# A minibinder against phenylalanyl-tRNA synthetase subunit alpha

The target was phenylalanyl-tRNA synthetase subunit alpha from Flavobacteriaceae.

Target sequence: MRKDIDIPKVKDVHVAAVKVFNEEFEAYEWNVYLINNTNEAIEMVLIVSKGFDKKRETSLMRHKIEILPAKNFAKVEYLQEEVLKLNNEFKVTYFAGTKMMEKIFLFKPHTIKESVALKIPVIPEKGILAK

Starting binder sequence: QKRYSIEDENGEKFTVSADEILASMRKRGISEKAQNAVRRMLNSDDDDDSEDLLWFLGLFLFNL

The two are predicted to dock like this:
């Protein structure tokens, strides 16, 4: 977005994968969260995700969040085990006050695994930050 | 009043005015700050930015 404003860098908004127990299926699964680590609400959040490698890509998934308050997080989707070997891309578009922001977050193949999970902002769990 | 054309993935076109866009944002509880930002962007002379904005608005507000 470049009309009448510079394209600002996205800061303190993150996409993270967290291993969470699913009580319905009685199994752990990888859930993707959007994290708002800013001091203001972000709003009109559109998240478009896909998995891909050199040969193929998955269908696009779309998620909407009207508002995500400051210092808070929201579940976006879960990732099935078979997609962890793909690139998993999350394009996040939102408003921060009067500015429209956009960033593509990426999980490279095989980077979502519990052995390398670290402390992440806002969420009181360890996880993997997309880059 | 100026109308904007948004094309979905199937090639079908949806036309909308700025007033209709802003009304949809208001109905969803989107802040006046964001509404004013969208109004300003829609009135800009830079058509390239308008295409990205319209794609976004179509997806978010109108499920295109």
């Amino acid at each position: 977005m470049r009309k009448d404003i510079d394209i600002p860098k996205v800061k303190d908004v993150h996409v993270a994968a967290v291993k969470v127990f699913n009580e319905e299926f009685e199994a752990y699964e990888w859930n993707v969260y959007l994290i708002n680590n800013t001091n203001e609400a972000i709003e009109m959040v559109l998240i478009v995700s896909k998995g891909f490698d050199k040969k193929r890509e998955t269908s696009l998934m779309r998620h909407k969040i009207e508002i995500l308050p400051a210092k808070n997080f929201a579940k976006v989707e879960y990732l099935q085990e078979e997609v962890l070997k793909l690139n998993n891309e999350f394009k996040v578009t939102y408003f921060a006050g009067t500015k429209m922001m956009e960033k593509i977050f990426l999980f490279k193949p095989h980077t979502i695994k519990e052995s390398v999970a670290l402390k992440i902002p806002v969420i009181p769990e360890k996880g993997i930050l997309a880059k | 009043q100026k109308r904007y054309s948004i094309e979905d993935e199937n090639g079908e076109k949806f036309t909308v005015s700025a007033d209709e866009i802003l009304a949809s944002m208001r109905k969803r509880g989107i802040s006046e700050k964001a509404q004013n930002a969208v109004r300003r962007m829609l009135n800009s002379d830079d058509d390239d930015d308008s295409e990205d904005l319209l794609w976004f608005l179509g997806l978010f507000l109108f499920n295109l």

All structures and outcomes described here were predicted by computation, and none was measured in the laboratory.

## Helices 2 and 3 and the target's strands

The first trial, L53F in helix 3 of the binder, was expected to make little difference, and the starting design remained the current lead. Leucine had rested against target M100, and phenylalanine did the same. Both offer a nonpolar surface suited to methionine, and the larger ring found no additional steady partner.

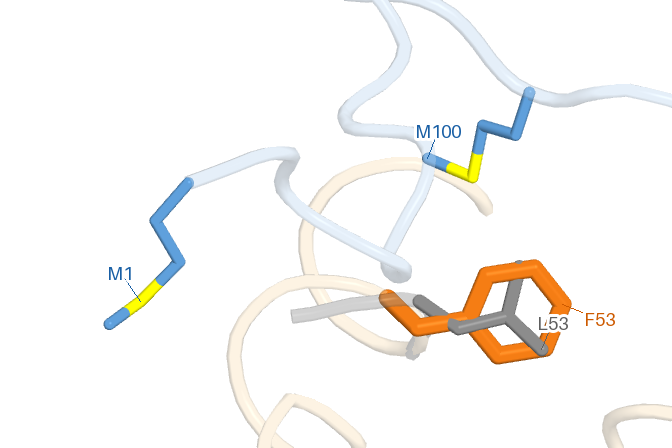
Binder change L53F near target M1 and M100, with the old side chain in gray, the new one in orange and target residues in blue. The close-ups each come from a single predicted structure, whose polar contacts are dashed; the text goes by what most predictions agree on, which may be fewer bonds.

Trial 2 made the change A34G in helix 2, and the predicted effect was negative. The alanine methyl group had touched target F95, whereas glycine only grazed target E43. Binder I30 gained a contact with target E66, but binder E9 lost its salt bridge to target R62, and binder L53 and L61 left target M100 and M44, respectively. Removing the methyl group may have cost both local packing and helix rigidity.

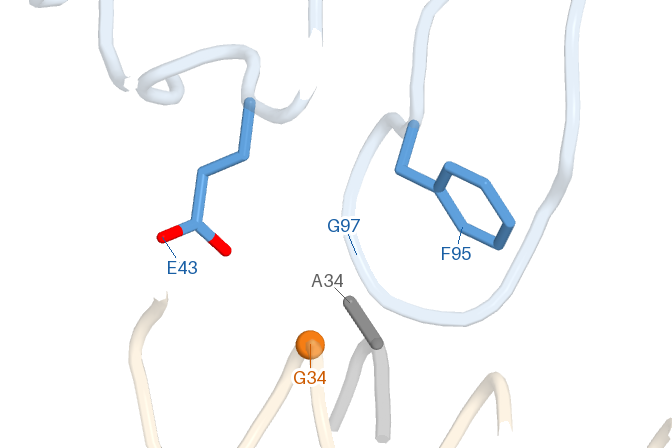
Binder change A34G, with target E43, F95 and G97.

With F60E in helix 3, the design in trial 3 was expected to be a far weaker binder. F60 had lain against target M44, V45, L46, K64, I65 and E66, with a backbone hydrogen bond to K64. The variant could not be placed reliably on the target. A carboxylate was probably a poor substitute for a ring among so many nonpolar groups, even with a lysine nearby.

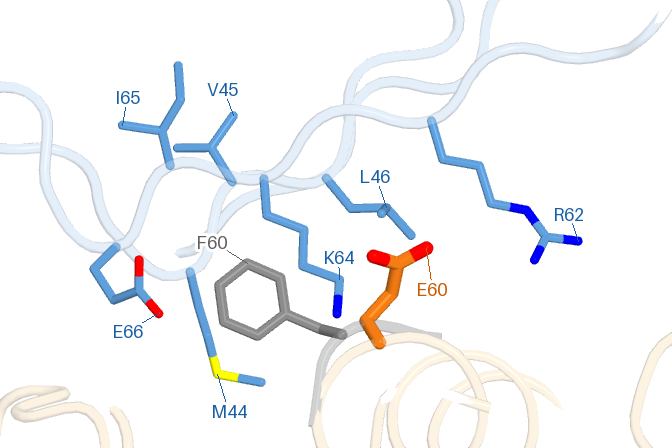
The F60E variant laid onto the earlier design's pose, with target M44, V45, L46, R62, K64, I65 and E66.

In trial 4, D46A in the loop before helix 3 left predicted binding about the same. Aspartate had only brushed target K3, and alanine had no consistent partner. Although aspartate and lysine carry opposite charges, this marginal pairing seemed to contribute little.

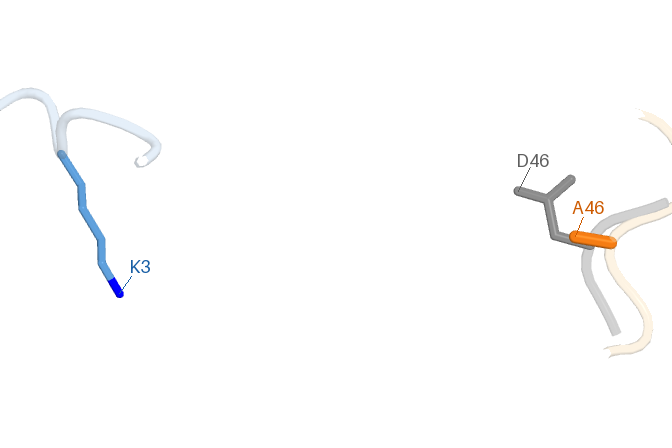
Binder change D46A beside target K3.

Trial 5 introduced F60Y, which was expected to hurt. Tyrosine kept the contacts with target M44, V45 and K64, including the backbone hydrogen bond, but lost those with L46, I65 and E66. The salt bridge from binder R28 to target E66 also disappeared, as did the contact of binder L61 with target M44. In exchange, binder R40 formed a hydrogen bond to the backbone of target T98, and binder W55 reached target L46 and K91. The added hydroxyl may have displaced the ring from a close fit, at a cost these gains did not cover.

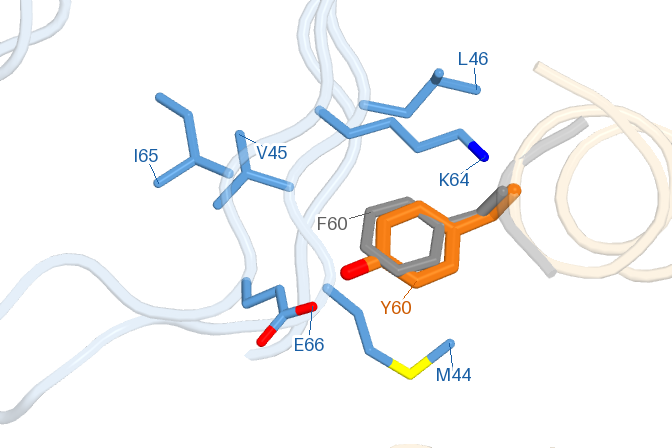
Binder change F60Y among target M44, V45, L46, K64, I65 and E66.

The L53W variant of trial 6 was predicted to bind more weakly than the current lead. Tryptophan retained the contact with target M100 and extended to target F95, while binder M41 lost its own contact with M100. Since phenylalanine had been tolerated here, the still larger indole may have crowded a patch that the binder's helices shared.

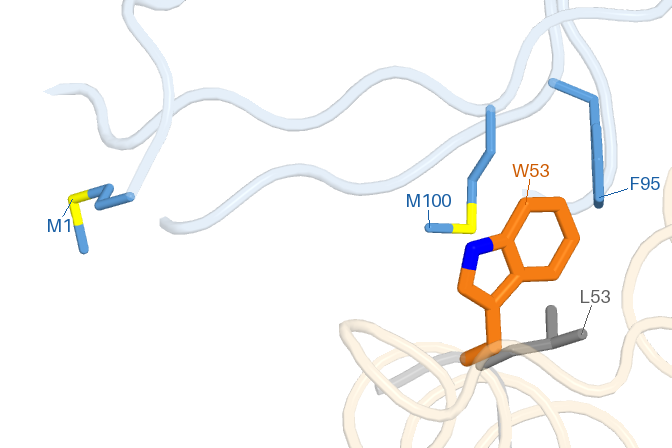
Binder change L53W, with target M1, F95 and M100.

## From helix 2 to the start of helix 3

Trial 7, D49E at the start of helix 3, had an essentially neutral predicted effect. Neither acidic side chain stayed in touch with the target, so the extra length had nothing evident to improve. Binder I30 picked up a contact with target E66, without apparent benefit.

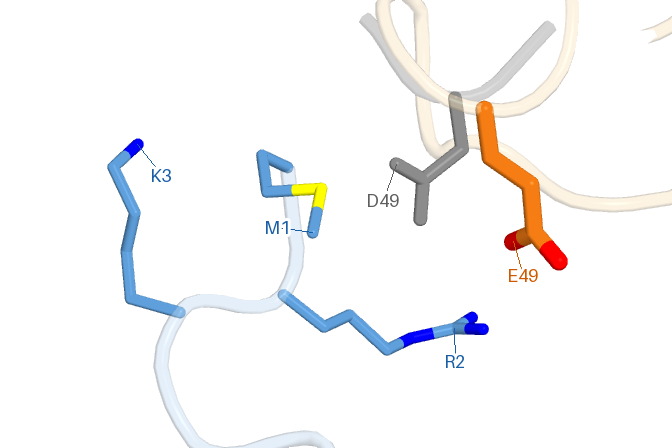
Binder change D49E, with target M1, R2 and K3.

V38D in helix 2, the change in trial 8, was expected to hurt greatly. Valine had sat against target F95. In the variant, the binder adopted a different pose, with aspartate lying against target Q80. Burying a charge against an aromatic ring is costly, and aspartate is also poorly suited to a helix, so either effect could have disfavored the original arrangement.

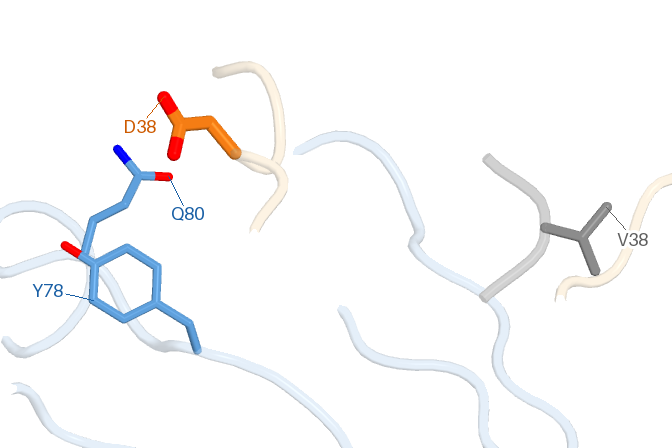
Binder change V38D, with the old binder laid onto the new pose and target Y78 and Q80 drawn.

In trial 9, S44E in the loop after helix 2 was expected neither to help nor to hurt. Serine had no lasting contact with the target, and glutamate acquired none, although binder I30 again met target E66. The new charge probably remained in solvent, where it was easily accommodated.

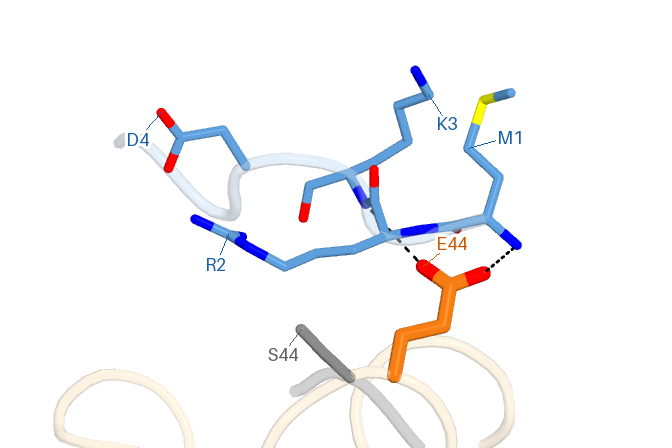
Binder change S44E, with target M1, R2, K3 and D4.

Trial 10 reversed a charge with D49K, and predicted binding was little changed. Lysine, like aspartate, had no steady target partner, and the contact between binder I30 and target E66 appeared once more. Tolerance of both charges suggested that position 49 lay outside the working interface. The starting design was still the current lead.

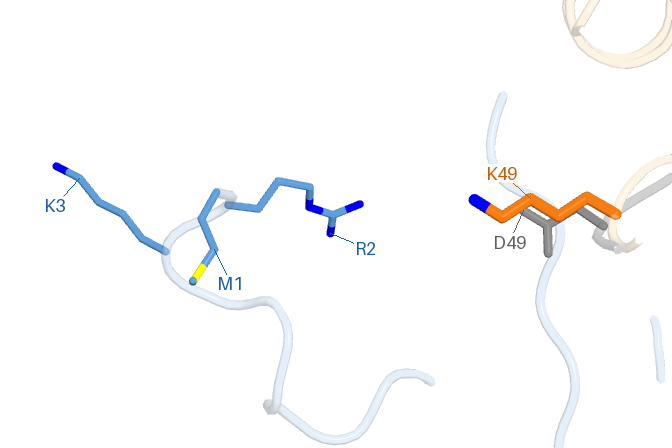
Binder change D49K, with target M1, R2 and K3.

## Helix 3 and its neighbors

Trial 11 made the change F60L, and the predicted effect was strongly negative. Where phenylalanine had spanned the target segments M44 to L46 and K64 to E66, the leucine variant yielded no dependable binding arrangement. Nonpolar character alone was apparently insufficient. Taken with the glutamate and tyrosine results, this suggested a site fitted to a flat aromatic ring with no polar substituent.

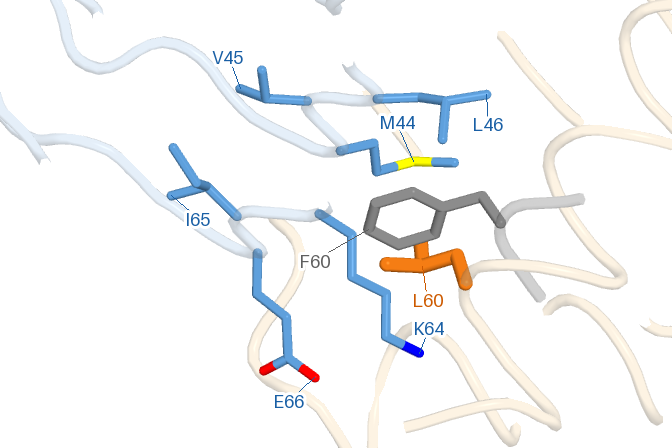
Binder change F60L, with target M44, V45, L46, K64, I65 and E66.

The design carrying L53E, in trial 12, was predicted to bind much more weakly. Leucine had touched target M100, but with glutamate the binder's position became too uncertain to assign contacts. Position 53 thus seemed to prefer a nonpolar side chain smaller than tryptophan. A charge there may have disturbed the interface, the packing of the binder's own helices, or both.

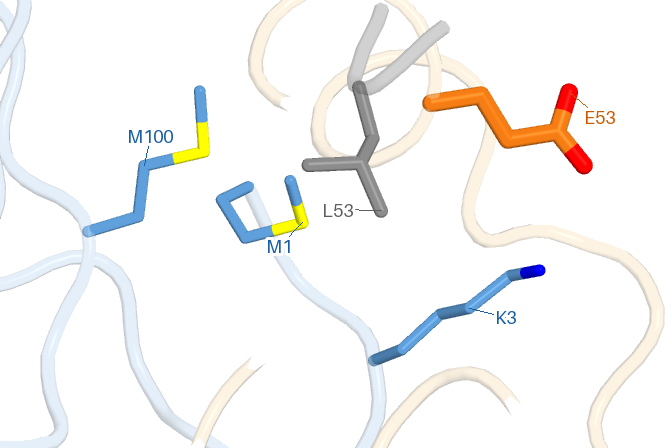
The L53E variant laid onto the earlier design's pose, with target M1, K3 and M100.

Trial 13 introduced F56Y in helix 3, which was expected to help, and the variant became the current lead. Tyrosine preserved the ring's contacts with target M44, L46, T93, F95 and M100, added Y94, and formed a hydrogen bond to the backbone of M44. Binder W55 also settled against target L46 and K91. Meanwhile, binder M25 and L61 eased away from target M44, and binder L53 from target M100.

The new hydrogen bond was a plausible source of the gain, since it gave the hydroxyl a partner while the ring stayed packed. The same substitution at position 60 had also recruited W55, but there the side chain made no new hydrogen bond and lost part of its packing.

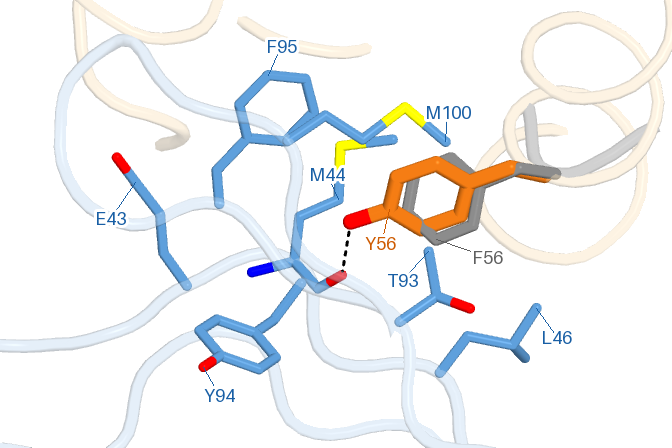
Binder change F56Y among target E43, M44, L46, T93, Y94, F95 and M100.

In trial 14, M41R in helix 2 gave a design expected to be a weaker binder than the current lead, and the change was dropped. Methionine had lain against target M100, whereas arginine formed a hydrogen bond to the backbone of target T98. Binder L61 regained its contact with target M44. This hydrogen bond came at the expense of a nonpolar contact, which may have been worth more.

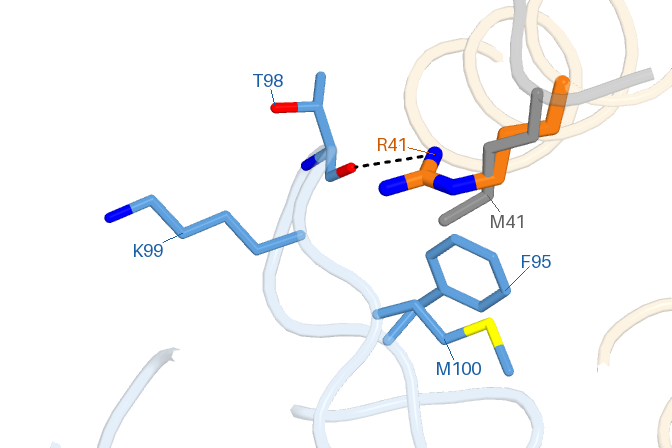
Binder change M41R, with target F95, T98, K99 and M100.

Trial 15 made the change N63S in the loop after helix 3, and the predicted effect was positive. The asparagine side chain had formed a hydrogen bond to target K64, while serine engaged that residue through its backbone. Binder L59 gave up its own backbone hydrogen bond to K64. The smaller residue may have let the binder's tail sit more comfortably along the target strand, though the exchange of bonds did not by itself explain the gain. The current lead now carried F56Y and N63S.

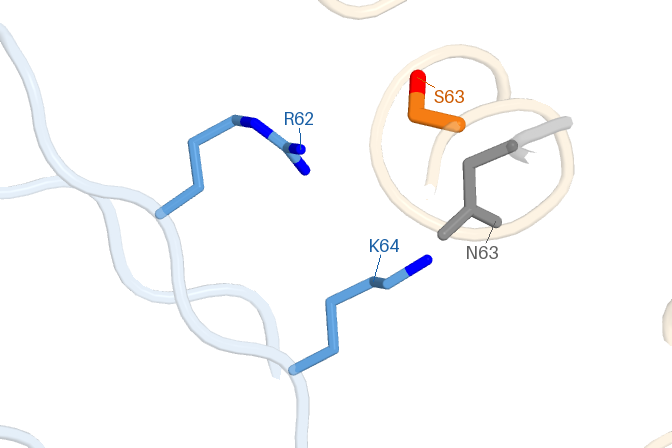
Binder change N63S beside target R62 and K64.

## Around target M44 and F95

M25E in helix 1, tested in trial 16, was expected to hurt severely. Methionine had made only glancing contact with target M44 in the current lead, and glutamate pressed against it. Binder K33 lost target G97 and T98, and binder W55 lost target V48. New contacts joined binder I30 to target E66, and binder A37 and M41 to target F95. The cost of holding a charge against a nonpolar methionine, together with the shifts elsewhere, probably outweighed these additions.

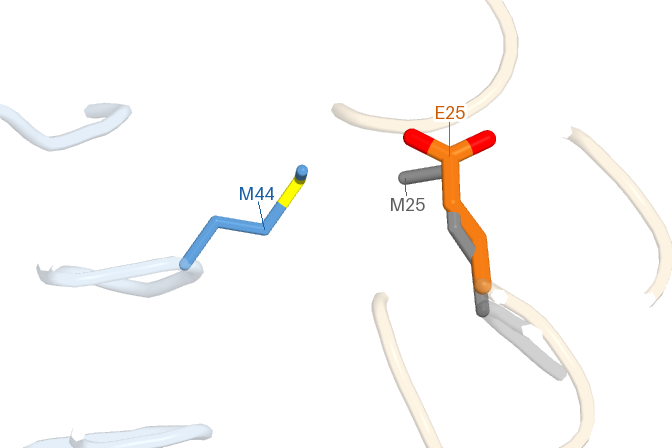
Binder change M25E beside target M44.

In trial 17, K33R in helix 2 was predicted to leave binding much as it was, and it was not retained. Lysine had lain along target G97 and T98. Arginine kept G97, lost T98 and formed a salt bridge with target E40. Exposed salt bridges often contribute little because water competes for both charges, and this one may simply have offset the lost packing.

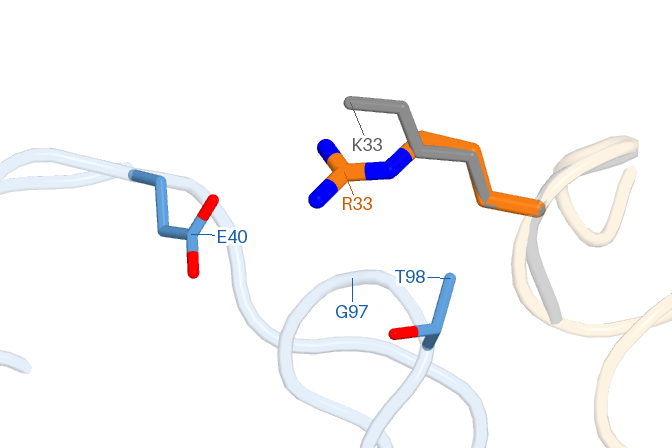
Binder change K33R, with target E40, G97 and T98.

The A34V variant of trial 18 was expected to bind about as tightly as the current lead, which kept its place. Valine maintained the contact with target F95 and added target E43, while binder I30 reached target E66 and binder M41 reached F95. Set beside the glycine result, this suggested that a small nonpolar side chain was useful at position 34 and that a methyl group was enough.

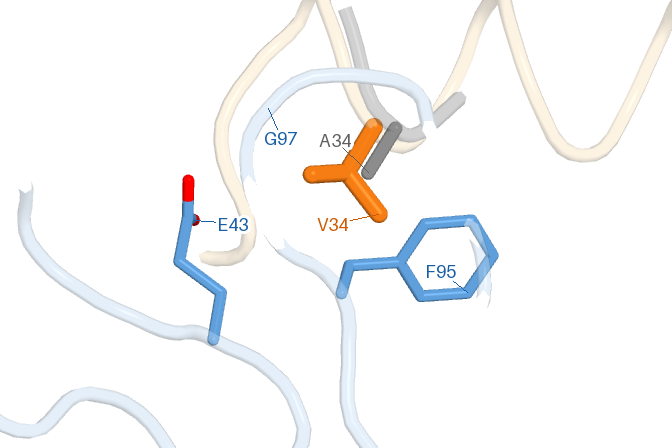
Binder change A34V, with target E43, F95 and G97.

Trial 19 introduced L57R in helix 3, and the variant was predicted to bind far more weakly. Leucine had scarcely reached target M44, yet with arginine no trustworthy placement of the binder emerged. So slight a contact could not readily explain the result. L57 may instead have supported the binder's own core, where a long charged side chain would be disruptive.

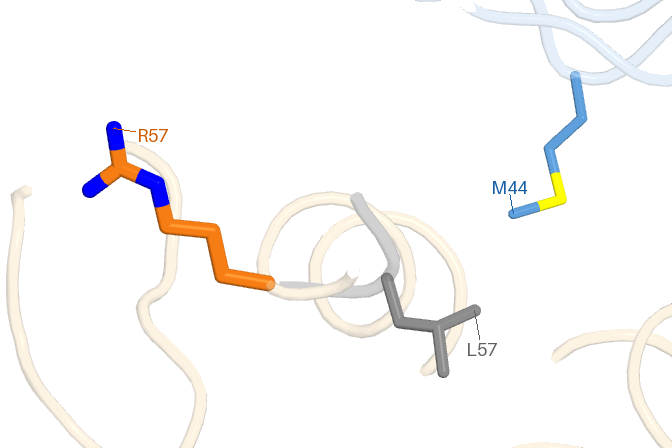
The L57R variant laid onto the earlier design's pose, with target M44.

## The interface as a whole

The best design overall came from trial 15 and combined F56Y with N63S. It was expected to be a far stronger binder than the starting design, and its interface was predicted with confidence.

Final binder sequence: QKRYSIEDENGEKFTVSADEILASMRKRGISEKAQNAVRRMLNSDDDDDSEDLLWYLGLFLFSL

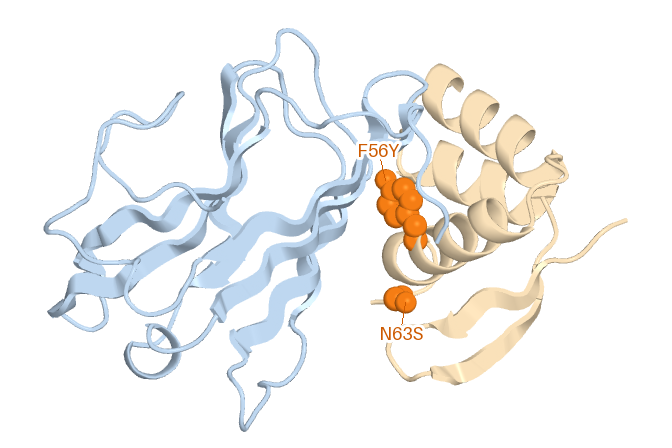
The whole final complex, with the target in pale blue, the binder in pale orange and the side chains from F56Y and N63S as orange spheres.

The predictions favored a binder that laid two aromatic residues of helix 3 across the target's strands. Position 60 did best with phenylalanine, set between target M44 and V45 and the segment from K64 to E66. Position 56 did better with tyrosine, which packed among target M44, L46, T93, Y94, F95 and M100 while bonding to the backbone of M44. Binder W55, L59 and L61 extended this nonpolar face, and serine was preferred to asparagine at position 63, beside target K64.

Around that center, the predictions favored nonpolar support: alanine or valine at binder position 34 and valine at 38 against target F95, methionine at 41 against target M100, and leucine or phenylalanine at 53. The substitutions tried at binder positions 33, 44, 46 and 49 made little difference.

What the predictions chiefly disfavored was charge in place of a nonpolar side chain, as at binder positions 25, 38, 41, 53, 57 and 60, even where the original residue hardly met the target. They also argued against glycine at 34, tryptophan at 53, and either leucine or tyrosine at 60.